The target is Prpk-binding protein, from Obtectomera.

Target sequence: MKLEHFTCVLDPETKTTLKIYLYKNVQNIEEIRNHITNGEWNCAIIKPSLILDPFQVAVAANRAVVAAKFSTMVTRTVFGEILYNLSLTKNITQSLSKFGIEKSHDLLVCFLVTNEIDCRPEILPEIKGEQCSITELCNFTNLKDVKSVYKLNNLKSDEGLLDIIVSRMTTKNFVSY

Starting minibinder sequence: MKVDEEAISPVVWVLKRMLKDDPEAREKLQEILDEAKKNGELTKEKLDLLGNYYAQALGEEFKPLYEEFVKNMQ

Every complex here is a computed model, and every binding outcome is predicted from those models rather than measured.

The first mutant is W13T/R17F, in helix 1. The binder's Trp13 lies against the target's Cys8, Leu10, Phe55, Ala58, Val59 and Asn62, while Arg17 touches target Phe55 and hydrogen-bonds to the Val9 backbone. This mutant's engagement with the target likely fades sharply, so the starting sequence remains the working design. No reliable binding mode emerges. Threonine probably cannot fill the space of an indole ring, though either mutation could contribute.

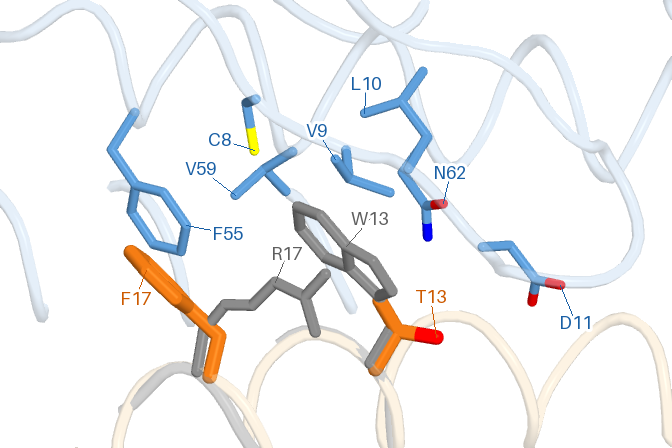
W13T/R17F laid onto the working design's pose, with old side chains gray, new ones orange and target residues, including Val9, Leu10 and Phe55, blue. Dashes in these pictures mark polar contacts in a single prediction; some don't hold up in repeat predictions, and the text doesn't count them.

E6L/V14W changes Glu6, which touches target Phe70 and hydrogen-bonds to Thr72, and Val14, which sits against target Val59 and Thr170. The pair leaves the binder's predicted hold looser than the working design's. Leu6 keeps the packing without the hydrogen bond, and Trp14 adds target Phe55, Val166 and Ser167 plus a hydrogen bond to Thr170. Contacts disappear elsewhere, however, suggesting that the bulky ring nudges the binder out of place.

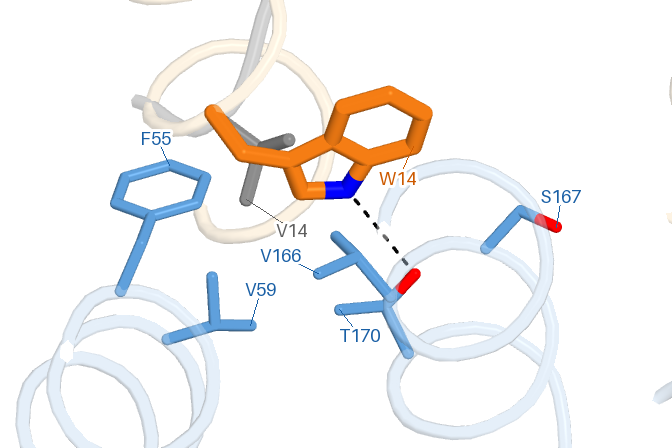
V14W among target Phe55, Val59, Val166, Ser167 and Thr170.

K37L/E68L replaces Lys37 in helix 2, salt-bridged to target Glu13, and Glu68 in helix 4, resting on target Val175. Predicted affinity goes down. Leu68 still meets that valine, whereas Leu37 only grazes target Phe70, so the missing salt bridge is the likelier cause.

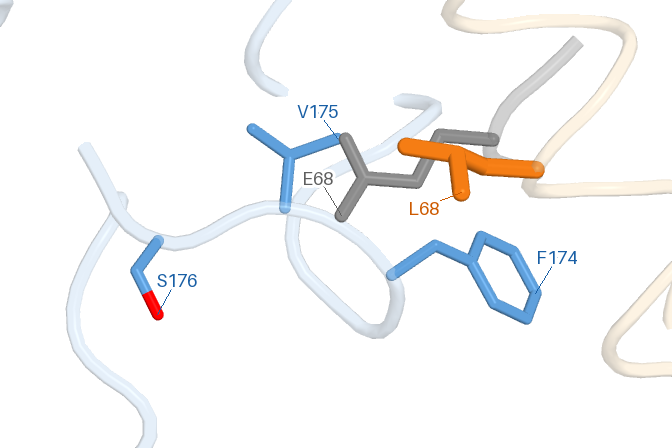
E68L beside target Phe174, Val175 and Ser176.

E5M/K37L pairs the same lysine mutation with one at Glu5, which lies on target Phe70 near the like charge of Glu13. Engagement with the target likely weakens. Both new side chains only brush target Phe70, and the salt bridge is gone again. Two setbacks sharing K37L suggest that this charge pair matters, although neither isolates it.

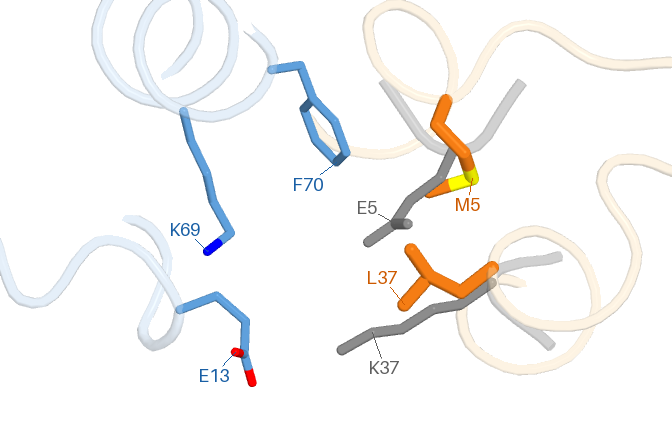
E5M/K37L with target Glu13, Lys69 and Phe70.

E6Y/M73L alters Glu6, the partner of target Phe70 and Thr72, and Met73 in helix 4, which skims target Phe174. The modelled hold stays about as it was. Tyr6 covers the same two residues without the hydrogen bond, and Leu73 makes no consistent contact. That bond appears dispensable, or else the ring's packing makes up for it.

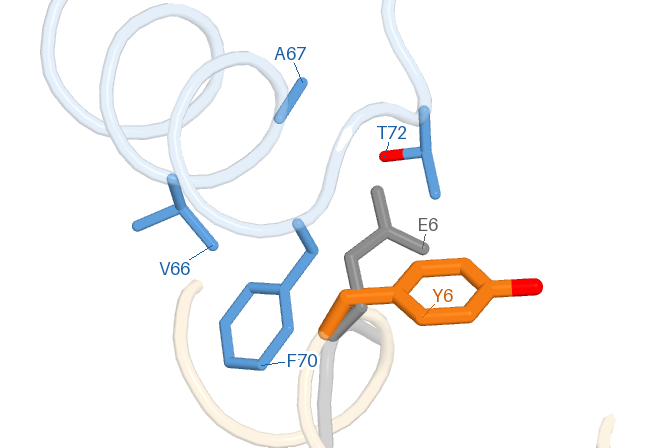
E6Y near target Val66, Ala67, Phe70 and Thr72.

W13D/A57R changes Trp13, in its largely hydrophobic site around target Phe55 and Val59, and Ala57 in helix 3, which hardly reaches target Asp163. The affinity prediction drops steeply. The binder cannot be placed with confidence, so there are no new contacts to read. A small, charged aspartate would plausibly suit the tryptophan's site poorly, though the arginine may share the blame.

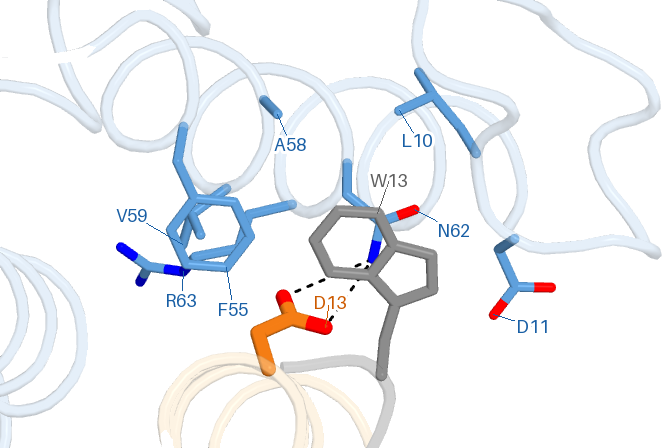
W13D with target Leu10, Phe55, Ala58, Val59 and Asn62.

E5H/E6M replaces both glutamates that lean on target Phe70, the second also bonded to Thr72. This mutant's engagement likely remains steady. His5 stays on the phenylalanine and avoids the like-charge pairing with target Glu13, while Met6 trades target Thr72 for Val66. This end of helix 1 seems to accept quite different chemistry.

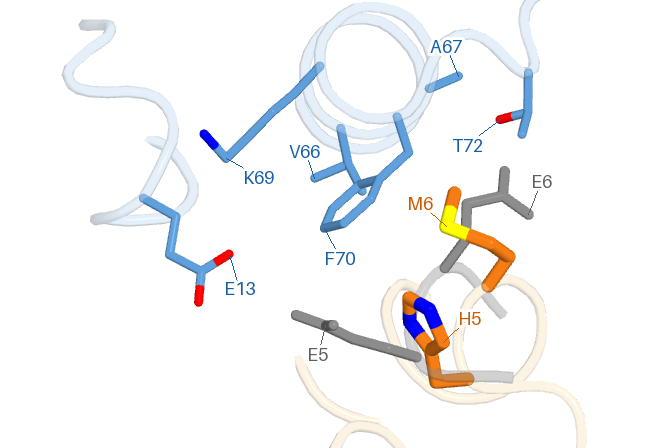
E5H/E6M near target Glu13, Val66, Phe70 and Thr72.

W13Q/R17Y returns to Trp13 and Arg17, which share target Phe55 and reach its Cys8 to Leu10 stretch. The mutations leave the predicted hold far looser, with no dependable placement of the binder. Glutamine is longer than threonine and, unlike aspartate, neutral, but it too lacks a broad nonpolar face. Losing the tryptophan is the common thread in these three mutants.

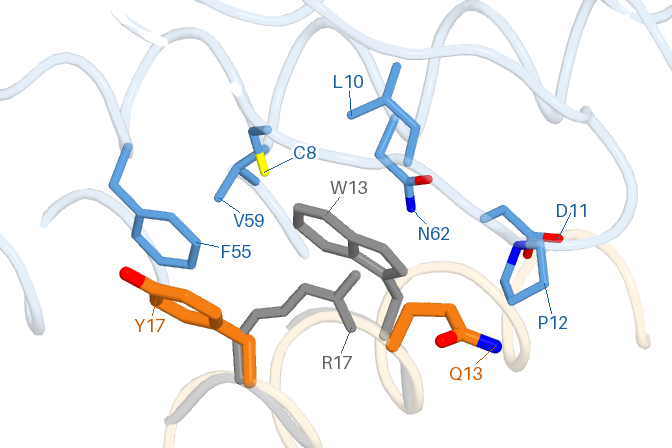
W13Q/R17Y superposed on the working design's pose, with target Cys8, Leu10, Phe55 and Val59.

E6L/L58K alters Glu6, beside target Phe70 and Thr72, and Leu58 in helix 3, which lies against target Asp163 and Ser167. Computed affinity is down by a wide margin. Yet Lys58 keeps both neighbours and adds a salt bridge and a backbone hydrogen bond to the aspartate, while Leu6 retains only target Phe70. The contacts alone don't explain so large a loss. Since position 6 has tolerated other residues, the cost of stripping water from the lysine is a reasonable suspect.

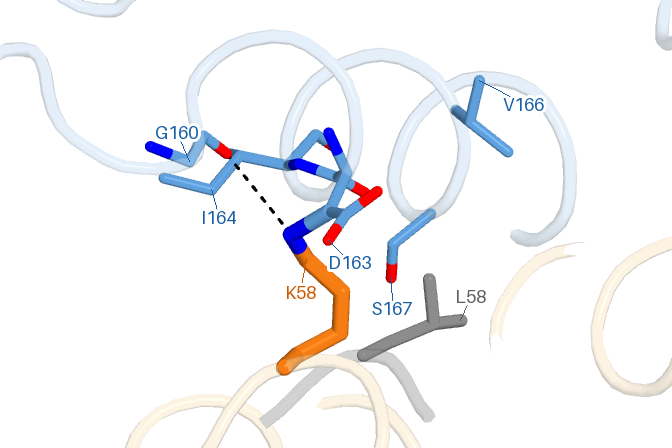
L58K beside target Asp163, Ile164, Val166 and Ser167.

P10N/Y54W changes Pro10 in helix 1, against target Arg63, and Tyr54 in helix 3, which touches target Ser167 and hydrogen-bonds to its backbone. Engagement likely intensifies greatly, and this mutant becomes the working design. Asn10 keeps the arginine contact, Trp54 gives up the hydrogen bond but spans target Ser167 and Thr171, and the binder's Asp4 now meets target Phe174. The larger ring may cover the target helix better, and removing proline may relax the binder's own helix, but the two effects cannot be separated.

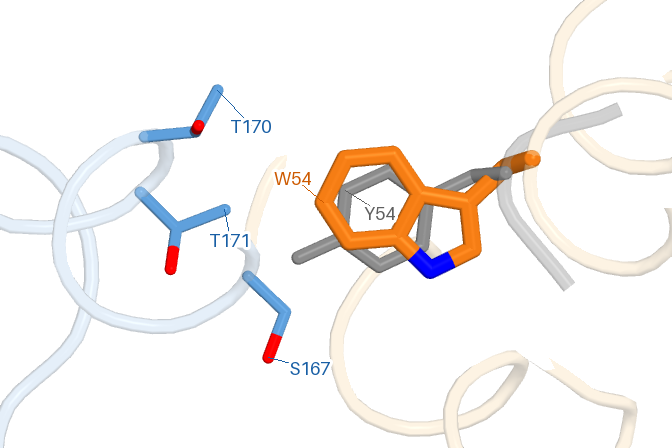
Y54W against target Ser167, Thr170 and Thr171.

F62L/F69M replaces two phenylalanines in helix 4, Phe62 on target Ile164 and Phe69 on target Thr171 and Phe174. The predicted hold is tighter, and both mutations join the working design. Leu62 adds target Asp163, and Met69 keeps both partners. Elsewhere, Asn10 gains a hydrogen bond to target Asn62 and Trp54 reaches target Thr170. Slimmer hydrophobic side chains perhaps let the whole binder settle more closely.

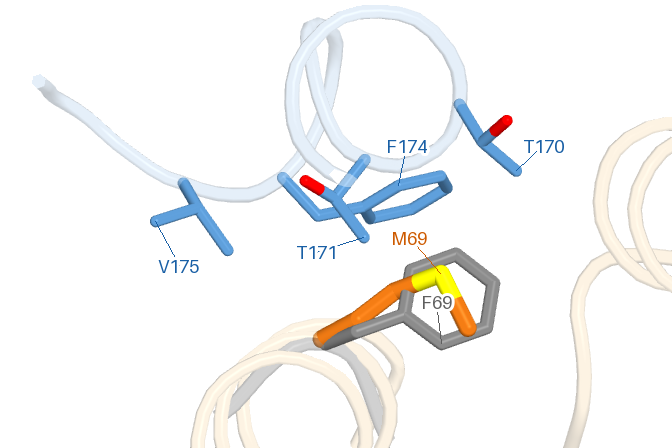
F69M with target Thr170, Thr171, Phe174 and Val175.

E5K/M69Q changes Glu5, on target Phe70, and the new Met69, between target Thr171 and Phe174. Predicted affinity falls a long way. Lys5 keeps its contact, but Gln69 loses the threonine, the binder's Asp4 and Ala7 leave target Phe174, and Asn10 loses its hydrogen bond. A polar amide probably unsettles the packing around that phenylalanine, although the charge reversal may also count.

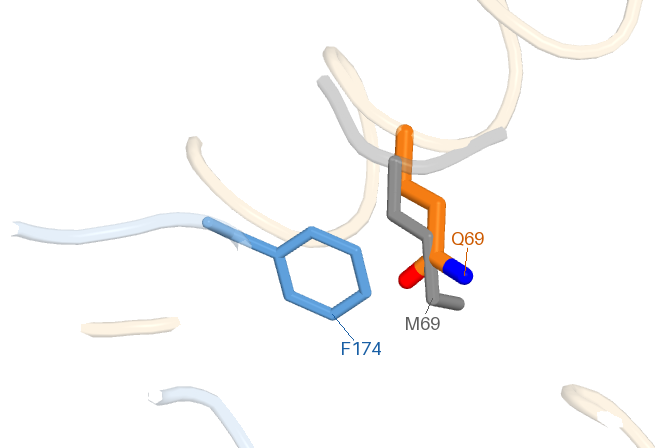
M69Q beside target Phe174, with the working design laid onto the mutant's pose.

W13K/L58K puts lysine in place of Trp13, which now also hydrogen-bonds to the target's Val9 backbone, and Leu58, now against target Asp163 and Val166. The mutant's engagement likely fades severely, and no convincing complex forms in the model. Both positions seem to prefer nonpolar side chains, in line with the earlier mutants there.

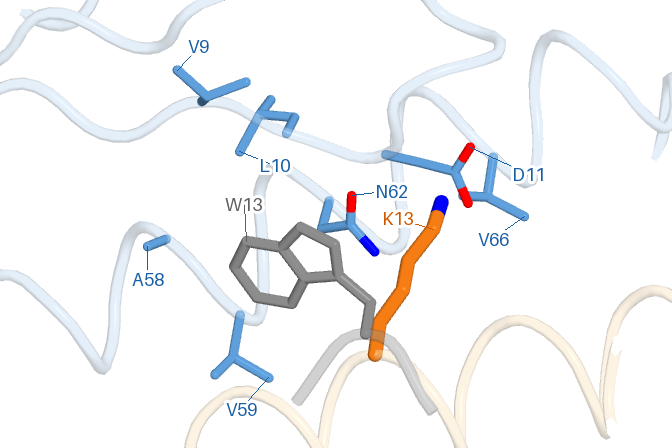
W13K overlaid on the working design's pose, with target Val9, Leu10, Val59 and Asn62.

E5D/R17L alters Glu5 and Arg17, which in the working design simply rest on target Phe70 and Phe55, respectively. The pair leaves the expected hold essentially unchanged. Asp5 and Leu17 keep those same contacts, so position 17 apparently needs some hydrocarbon against the ring more than a positive charge. This also points toward Trp13 as the main loss when the two were mutated together.

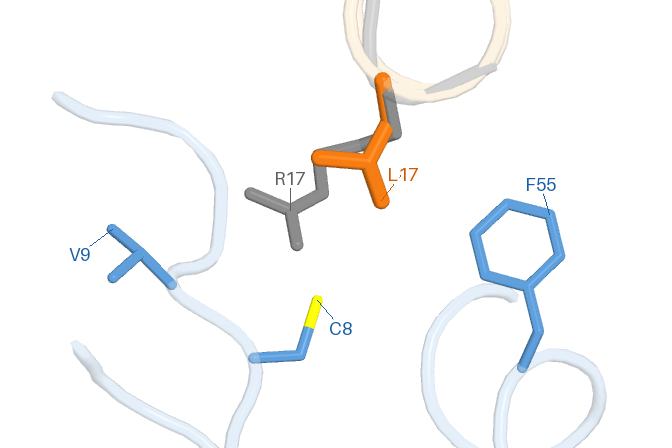
R17L near target Cys8, Val9 and Phe55.

E5Q/L62R changes Glu5, on target Phe70, and Leu62, on target Asp163 and Ile164. The affinity prediction is flat. Gln5 stays on the ring, and Arg62 keeps both neighbours and adds target Ser167. Arginine's long aliphatic stem may stand in for leucine while its charged tip stays in water.

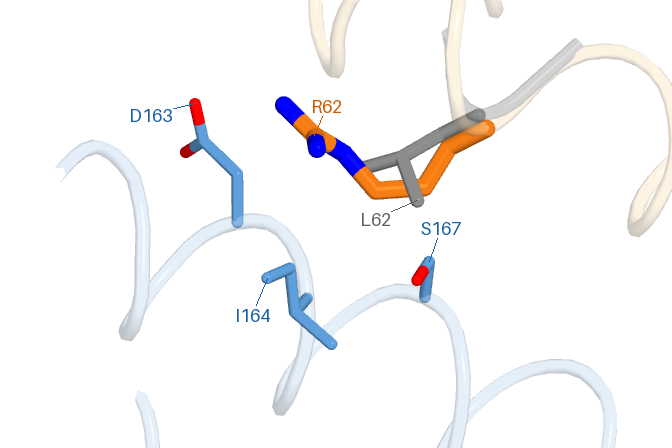
L62R with target Asp163, Ile164 and Ser167.

E5L/R17K again varies the binder residues lying on target Phe70 and Phe55. Engagement likely stays level. Both contacts persist, and Lys17 also touches target Cys8 and hydrogen-bonds to the Val9 backbone. The extra bond may earn little because it merely replaces one to water.

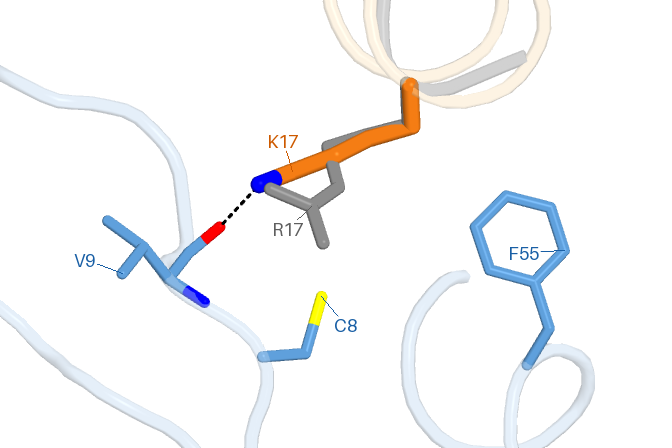
R17K alongside target Cys8, Val9 and Phe55.

E6S/M18L replaces Glu6, which touches target Phe70 and bonds to Thr72, and Met18 in helix 1, which sits on target Phe55. The predicted hold remains much as in the working design. Ser6 keeps the ring contact without the hydrogen bond, Leu18 takes over the methionine's contact, and the binder's Ser9 gains a hydrogen bond to target Asp11. These small exchanges appear to balance.

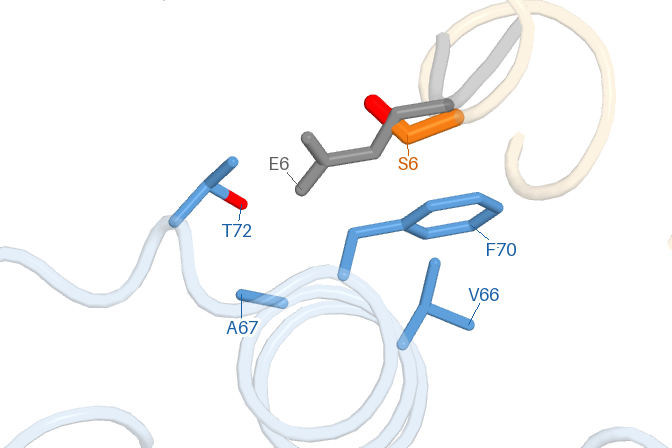
E6S near target Val66, Ala67, Phe70 and Thr72.

The best design overall carries P10N/Y54W/F62L/F69M. Its interface is modelled with confidence, and it is predicted to bind far better than the start.

Final sequence: MKVDEEAISNVVWVLKRMLKDDPEAREKLQEILDEAKKNGELTKEKLDLLGNYWAQALGEELKPLYEEMVKNMQ

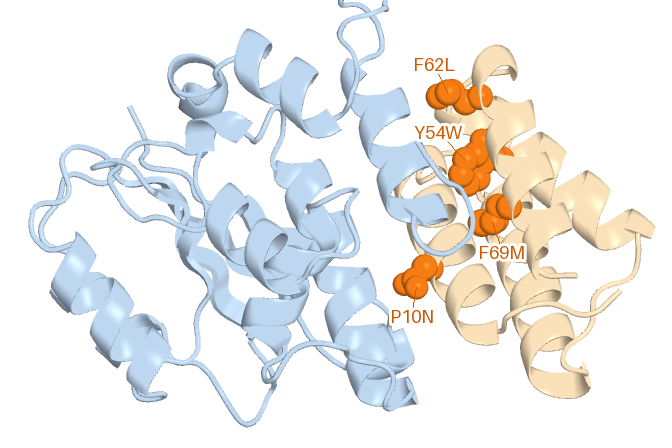
The whole final complex, with the target pale blue, the binder pale orange and the side chains that differ from the start as orange spheres.

The predictions favor a binder anchored by tryptophan at position 13, in the site lined by target Leu10, Phe55 and Val59. Every mutant with a polar or charged residue there, always alongside a second mutation, loses a definite binding mode. Along the target's Asp163 to Phe174 stretch, they favor Trp54, Leu58 and a hydrophobic residue at binder position 69. The predicted gains come in pairs, Asn10 with Trp54 and Leu62 with Met69, so no single mutation can claim them. The models also favor a compact Val14, and Lys37 opposite target Glu13.

Binder positions 5, 6, 17, 18 and 62 look more forgiving, each accepting a substitute that still reaches its target neighbour. The changes to avoid appear to be losing Trp13, adding bulk at 14, removing the positive charge at 37, and placing lysine at 58 or glutamine at 69. Extra contacts are no guarantee, since Trp14 and Lys58 both make new bonds in mutants predicted to bind less well.